Student: What is the starting design, and how does it sit on its target?

The target is the ATP synthase epsilon chain from a Myxococcales bacterium: MKMHLEVVTPEGSKVSTQVADLIAPGAVGELGILPSHIPVLTVLDIGKLSYQSIDSSEEQHLAVAGGFLEVDNDRLIVITESAEFAAEIDVERAEQARQSSEEELKTLESGSTQFDRRARSLKRAEVRLAVAKHAG

The binder is a nanobody, numbered sequentially along its chain: QVKLEESGGGLVQAGRSLRLSCAASEHLDNNYAVGWFRQAPGKERESVAVIVLLLDYKSYADSVKGRFTISRDNAKKTLYLQMNSLKPEDTAVYYCAARSRYYGGFNSWGQGTQVTVSS

Modelled complex:
């Protein structure tokens, strides 16, 4: 059984392929999507998107910056501002962003708008570093 | 929180058309999905049509594909649902709703507008 996955960003179609499954970063945890899933449009958090291509023995992993997932009739559409394969991630820059964000959070008031923005930046950096480990 | 107000509902004969409008209290940016839902008597609320504002991605329920069109006018901060070839099964209260990608669900809802399709 198979599904069609498309991951789209403002820069264009990032992924368009047949997959056996999708693991997506849902708002409250990982979501596993298999064939014959009921129709749904849901929110994605900043996190790792993983899928098993029907043509490969290796899972593929992307860092996504949140967005939306639509599942309908074995079609999966991920709409996100950013999607990066492991090899595309600049590890040094992601590490610098992680350290900077951690340091800034120490001085920001929990629950403030500035804290929430920096917390999302930290999460994005951590996700990019985790996804990058799948390269090579 | 964005406020939403629907208009344009009414009684219409099967086969005819109706256009619903949803006015938003503020401009909605690319962090939002906005759309139309409906609830018929004794049934669960169901999604009808949604736009994800990032890339204007449009999604329709199978039961309305080819008959309904969702659109928006950013200058007027208004969402539309053009409903063509209406059927008695389309009879329901129609709701406009919005969600930000930072929240888990549609958390802004209008009061609803009744659409009744007579045979």
């Amino acid at each position: 059984m198979k599904m069609h996955l498309e991951v789209v960003t403002p820069e264009g179609s990032k992924v368009s392929t047949q997959v056996a499954d999708l693991i997506a970063p849902g708002a409250v945890g990982e979501l596993g999507i298999l064939p014959s899933h009921i129709p749904v449009l849901t929110v994605l958090d900043i996190g790792k998107l993983s899928y098993q291509s029907i043509d490969s023995s290796e899972e593929q992993h992307l860092a996504v910056a949140g967005g939306f997932l639509e599942v309908d009739n074995d079609r999966l559409i991920v709409i996100t501002e950013s999607a990066e394969f492991a090899a595309e991630i600049d590890v040094e820059r992601a590490e610098q962003a992680r350290q900077s964000s951690e340091e800034e959070l120490k001085t920001l008031e929990s629950g403030s708008t500035q804290f929430d923005r920096r917390a999302r930046s930290l999460k994005r950096a951590e996700v990019r570093l985790a996804v990058a480990k799948h390269a090579g | 929180q964005v406020k939403l107000e629907e208009s344009g509902g009414g009684l219409v004969q099967a086969g005819r058309s109706l256009r619903l409008s949803c006015a938003a209290s503020e401009h909605l940016d690319n962090n939002y999905a906005v759309g139309w839902f409906r609830q018929a008597p004794g049934k669960e609320r169901e999604s009808v049509a949604v736009i994800v504002l990032l890339l204007d991605y449009k999604s329709y329920a199978d039961s309305v594909k080819g008959r309904f069109t969702i659109s928006r006018d950013n200058a007027k901060k208004t969402l539309y649902l053009q409903m063509n070839s209406l059927k008695p099964e389309d009879t329901a209260v129609y709701y406009c709703a919005a969600r930000s990608r930072y929240y888990g669900g549609f958390n802004s809802w209008g009061q609803g507008t009744q659409v009744t399709v007579s045979s």

Tutor: All structures and outcomes here are computed predictions, with no experimental confirmation. The binder's CDR2 lays V50, V52, L54 and L55 across a largely hydrophobic target surface that includes L41, F68, I79 and P10. Binder Y57 and S59 hydrogen-bond to target E70. From CDR1, A33 rests on target F68, as do R99 and R101 from CDR3, while binder Y102 reaches R120 on a target helix.

Student: What does N31->D/A33->G/R101->L do?

Tutor: It is a poorer predicted binder, so the start remains our reference, the best design so far. Binder A33 and R101 lie against target F68, and N31 grazes it. The variant has no reliable pose. Stripping cover from that ring may hurt, but the substitutions cannot be judged separately.

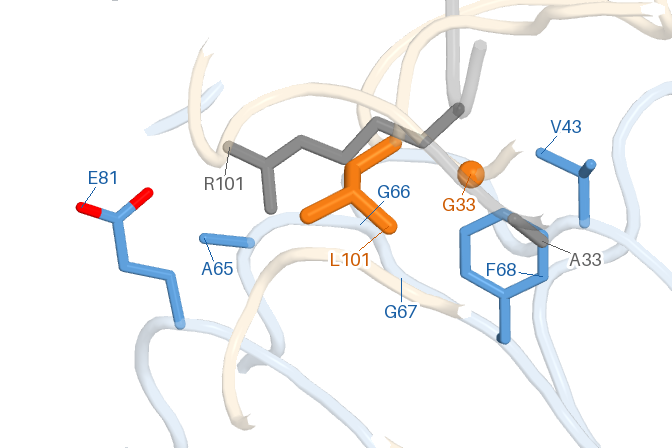
R101->L and A33->G near target F68 and E81, with old side chains gray, new ones orange and target residues blue. Dashes in these pictures mark polar contacts in a single prediction; the description keeps to bonds found in a majority of the models.

Student: And Y32->M?

Tutor: Predicted binding is about the same, and the reference stays. Tyrosine and methionine both only brush target F68, so this CDR1 position seems to do little in this pose.

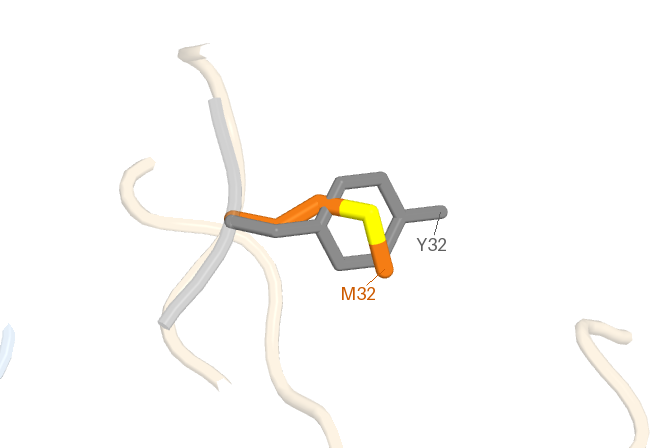
Y32->M, with no target residue close enough to be drawn.

Student: What about G105->E in CDR3?

Tutor: It comes out ahead in the prediction and becomes the reference. Neither residue makes a lasting contact with the target, so the contacts don't explain the gain.

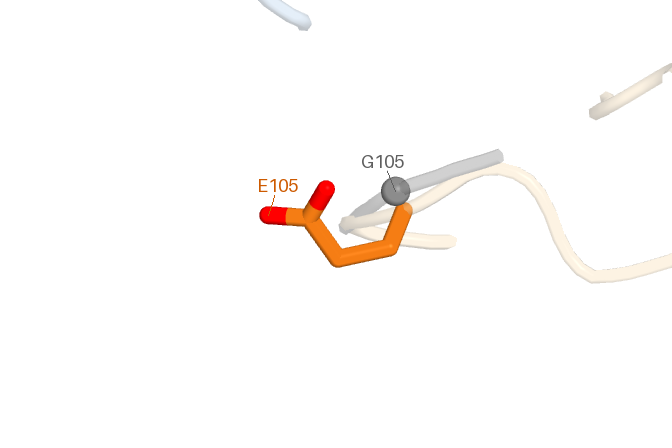
G105->E, with no target residue near enough to show.

Student: How does L54->F/Y103->S/G104->A fare?

Tutor: This is a better predicted binder, and all three substitutions carry forward. Binder F54 keeps leucine's contacts with target I79, T80 and E81, and its larger ring also reaches P10. A104 settles against target D45, while S103 gives up tyrosine's faint touch on V43.

The pose shifts too. Binder Y32 now hydrogen-bonds to the backbone of target G66 and G67, while binder L55 leaves target V8 and Y57 leaves I77. No single substitution can take the credit.

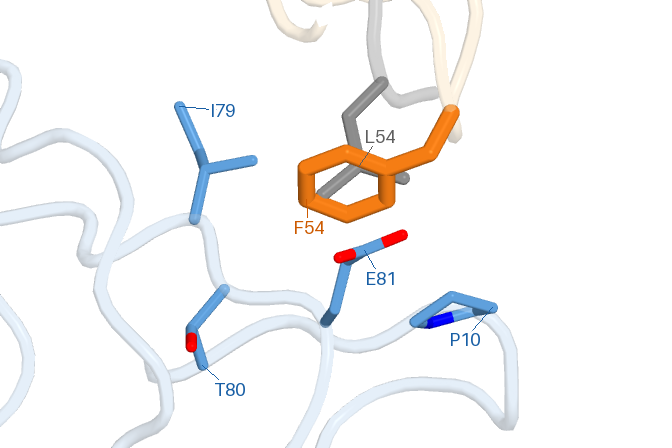
L54->F beside target P10, I79, T80 and E81.

Student: What happens with F54->L/R99->G?

Tutor: The pair is predicted to impair binding and is dropped. Leucine no longer reaches target P10. Binder R99 lies along target V43 and F68 and hydrogen-bonds to the backbone of L44 and G67, whereas glycine keeps only a trace of contact with F68. The pose shifts and Y32 loses its backbone bonds. Either substitution could be responsible.

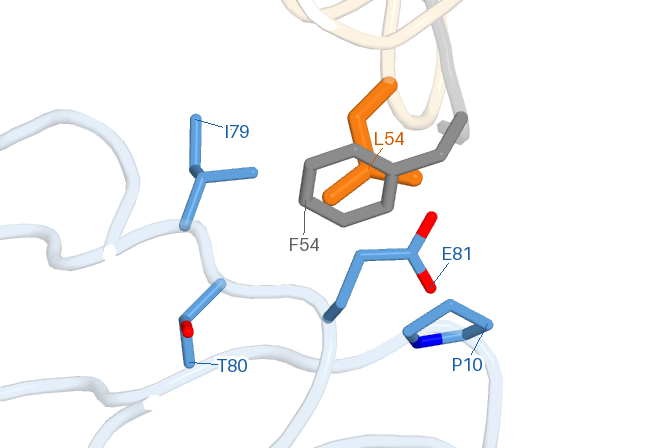
F54->L beside target P10, I79, T80 and E81.

Student: What does a charge do, as in Y102->E?

Tutor: The prediction comes out about level, so Y102 stays. The tyrosine rests against target R117 and R120. Glutamate forms a salt bridge with R117 and touches D116, but leaves R120. The bridge may only make up for the lost ring contact and the nearby like charge.

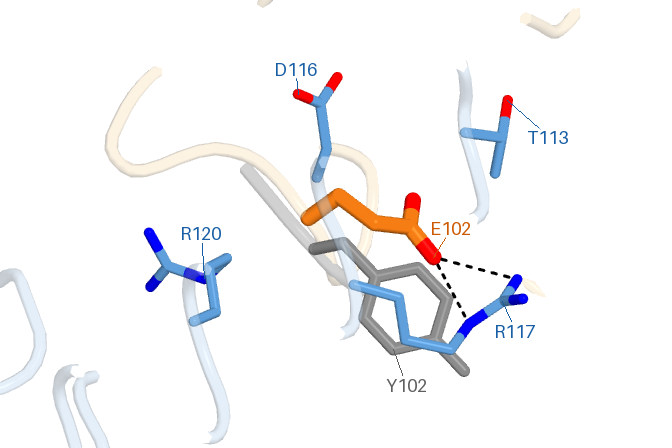
Y102->E among target T113, D116, R117 and R120.

Student: And Y57->K/S59->Y?

Tutor: That variant is far less likely to bind, by the model, and has no dependable pose. In the reference, both binder residues hydrogen-bond to target E70, with Y57 also covering I79 and S59 touching L41. Lysine could in principle pair with E70, but it lacks the flat ring. The pair doesn't tell us which change is costly.

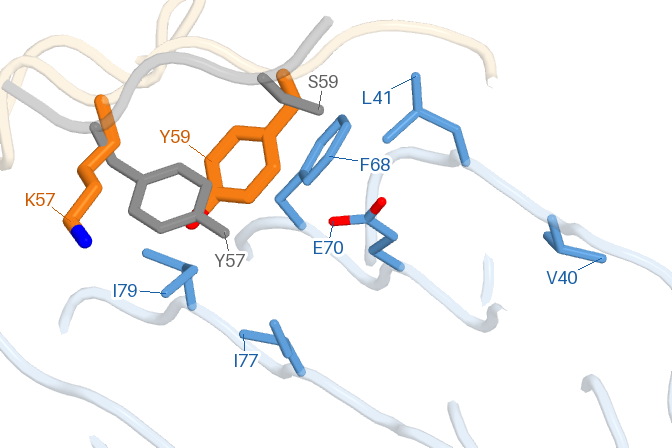
Y57->K and S59->Y near target L41, E70 and I79.

Student: What about L55->G alone?

Tutor: It falls far behind in the prediction. Binder L55 fits against target T9 and P10, and with glycine the model cannot place the nanobody with confidence. Glycine removes that hydrophobic contact and may also loosen CDR2.

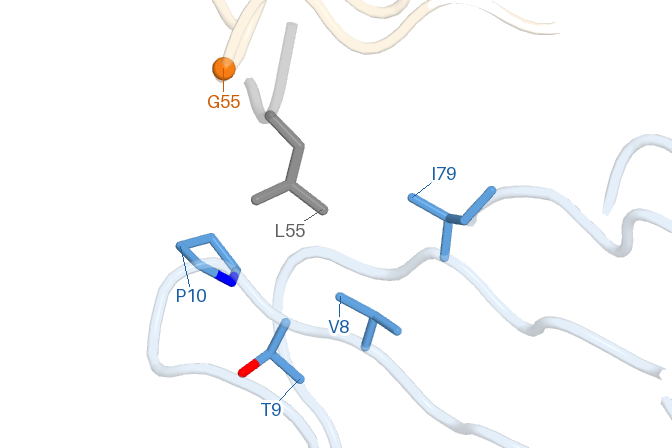
L55->G, laid onto the earlier design's pose, near target V8, T9, P10 and I79.

Student: How about S59->T/R99->S/Y102->F?

Tutor: It is a much poorer predicted binder, again without a trustworthy pose. Threonine adds a branch beside target L41 and E70, and phenylalanine removes a hydroxyl near the helix. Serine is probably too short for R99's bonds to the target backbone. That looks the most drastic change, though it isn't isolated.

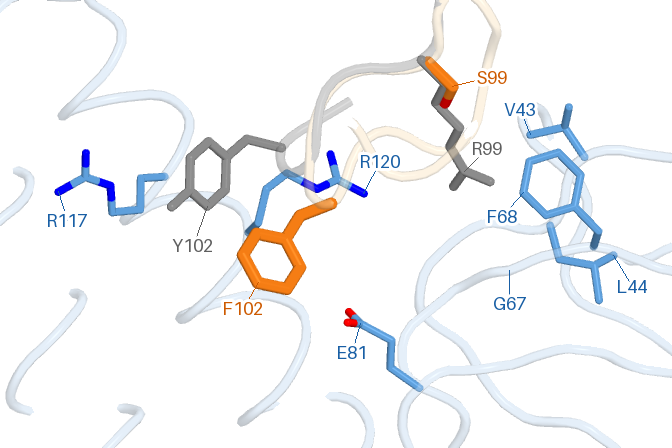
R99->S and Y102->F, laid onto the earlier design's pose, near target V43, L44, G67, R117 and R120.

Student: Target E70 is acidic, so what does S59->R do?

Tutor: It is predicted to impair binding severely. Serine touches target L41 and hydrogen-bonds to E70, while arginine yields no convincing pose. A long, charged side chain may sit badly against hydrophobic L41. An opposite charge nearby doesn't guarantee a salt bridge.

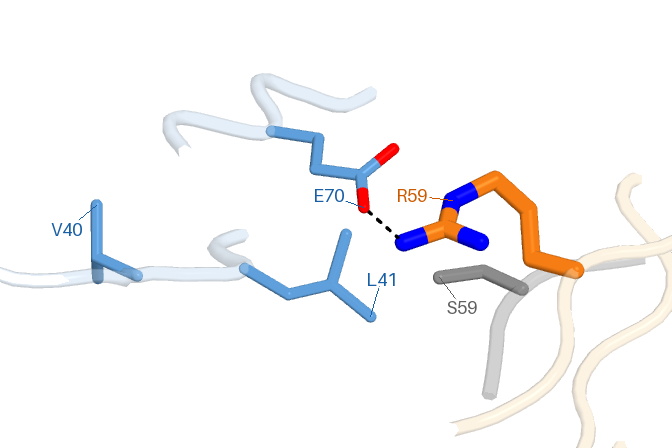
S59->R beside target V40, L41 and E70.

Student: What comes of Y32->M/F54->I/R99->H?

Tutor: This one comes out behind in the prediction. Binder I54 touches the same target residues as phenylalanine. H99 still meets V43 and F68 but lacks arginine's backbone bonds, and M32 loses tyrosine's bonds to G66 and G67. The pose shifts, and a salt bridge between binder R101 and target E81 disappears. The blame can't be divided among the three.

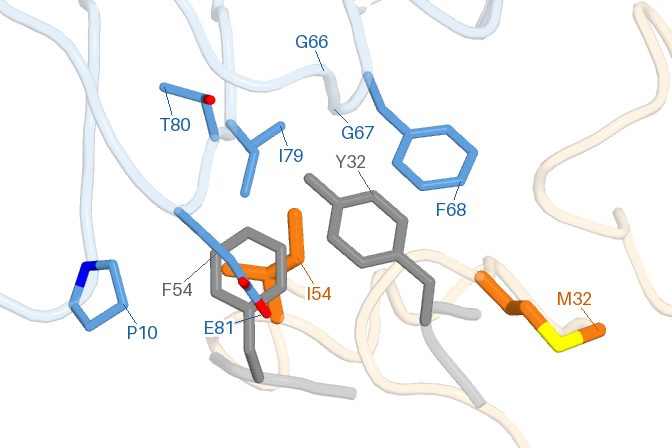
F54->I and Y32->M near target P10, G66, G67, F68 and I79.

Student: And F54->L/A104->G?

Tutor: By the model, it is much less likely to bind. Leucine loses target P10, glycine loses D45, and binder Y32 comes off the target backbone as the pose shifts. S103 is still present, so the earlier gain probably depends on F54, A104 or both.

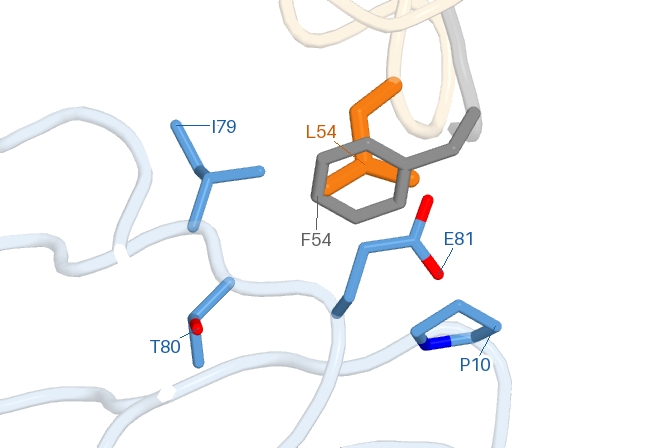
F54->L next to target P10, I79, T80 and E81.

Student: What about Y32->W/L55->G/R99->H?

Tutor: The prediction puts it far behind, with no reliable pose. It replaces the binder's Y32 and R99, both bonded to the target backbone, and removes the leucine on target T9 and P10. L55->G is very costly alone, so we learn little about the other two.

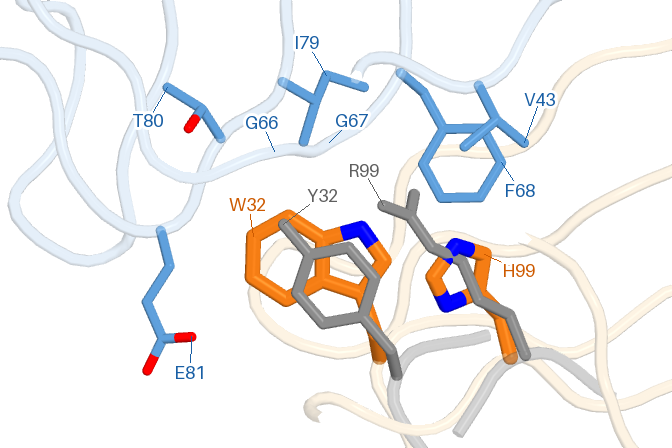
Y32->W and R99->H near target V43, G66, G67 and F68.

Student: How does L55->Y compare with the reference?

Tutor: It is a far poorer predicted binder, and the model finds no settled pose. Tyrosine may be too bulky and polar for leucine's place against target T9 and P10. Since glycine also fares badly, this spot seems to need a closely fitting hydrophobic side chain.

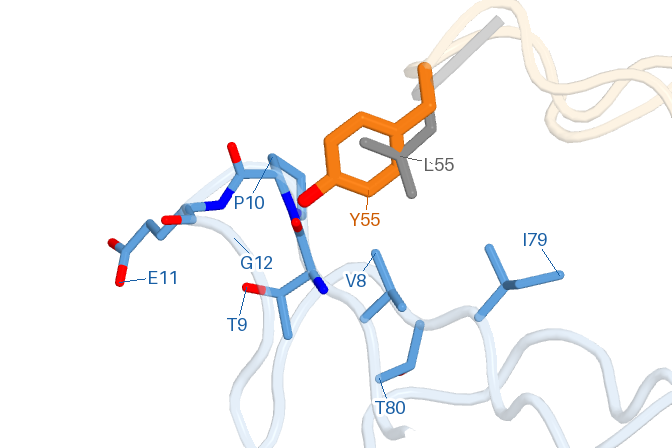
L55->Y, laid onto the earlier design's pose, near target V8, T9, P10 and I79.

Student: What does Y32->M do by itself on this reference?

Tutor: It is predicted to improve binding and is carried forward. Methionine gives up the hydrogen bonds to target G66 and G67 and the contact with E81, but stays against F68. Meanwhile binder L55 gains target V8 and I79, so a better seating of CDR2 may outweigh the lost bonds. The same substitution makes no difference on the starting design, so its effect depends on the surrounding sequence.

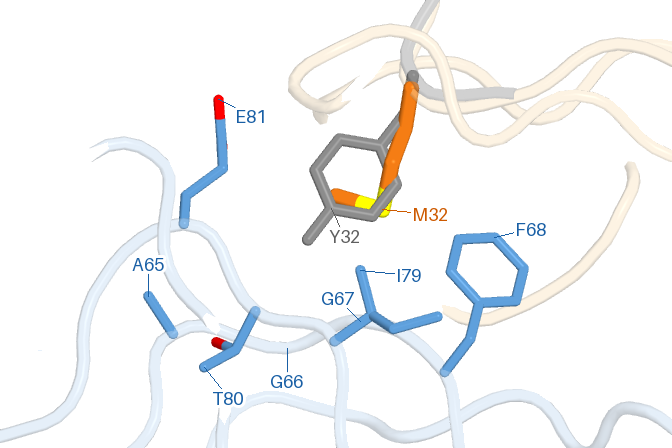
Y32->M near target G66, G67, F68 and E81.

Student: And S59->Y/R101->K?

Tutor: The pair comes out ahead in the prediction and becomes the reference. Binder Y59 trades serine's hydrogen bond for ring contact across target V40, L41 and E70, while Y57 still bonds to E70. K101 loses arginine's salt bridge with target E81 and only skims R120. The broader packing is a plausible cause, but neither change is tested alone. Y59 is evidently tolerated here, which casts suspicion on Y57->K in the earlier pair, although the background differs.

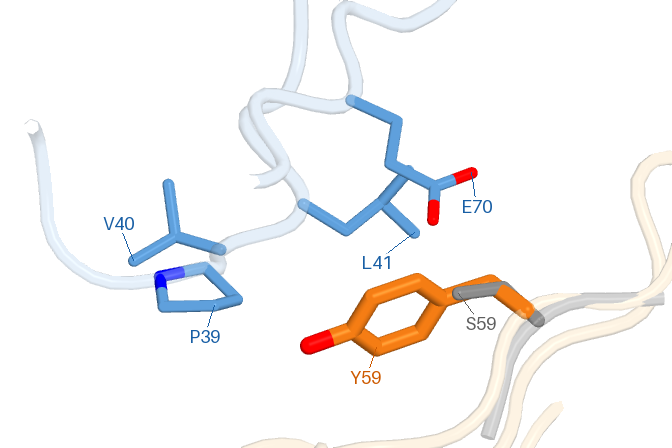
S59->Y beside target P39, V40, L41 and E70.

Student: Which design is best overall?

Tutor: That last variant, which differs from the start by Y32->M/L54->F/S59->Y/R101->K/Y103->S/G104->A/G105->E. It is a far better predicted binder than the start, and its modelled interface is confident.

Its sequence is: QVKLEESGGGLVQAGRSLRLSCAASEHLDNNMAVGWFRQAPGKERESVAVIVLFLDYKYYADSVKGRFTISRDNAKKTLYLQMNSLKPEDTAVYYCAARSKYSAEFNSWGQGTQVTVSS

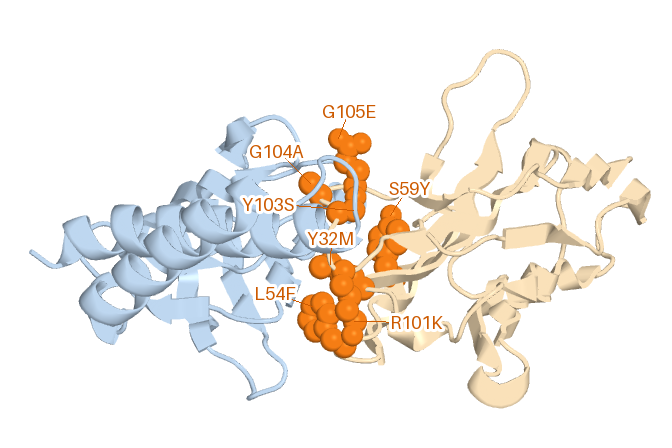
The final complex, with the target pale blue, the binder pale orange and side chains that differ from the start as orange spheres.

Student: So what does this target want from a binder?

Tutor: The predictions favor closely fitted hydrophobic cover, mostly from CDR2. Binder L55 fills the spot at target V8, T9 and P10, F54 spans P10 and I79 to E81, and V50, V52 and Y59 cover the surface from L41 to I79. Target F68 is surrounded by the binder's nonpolar M32, A33, V52 and F106.

They also favor keeping binder Y57 bonded to target E70 and the long R99 reaching the backbone of L44 and G67, though both are only changed alongside other substitutions. In CDR3, the best design has a small A104 on target D45 and E105 against A27, while position 102 accepts tyrosine or glutamate.

The predictions argue against glycine or tyrosine at binder position 55, arginine at 59, and shrinking 54 and 104 together. They give little reason to chase polar contacts for their own sake: a new salt bridge brings no gain, and predicted binding can improve when hydrogen bonds give way to packing.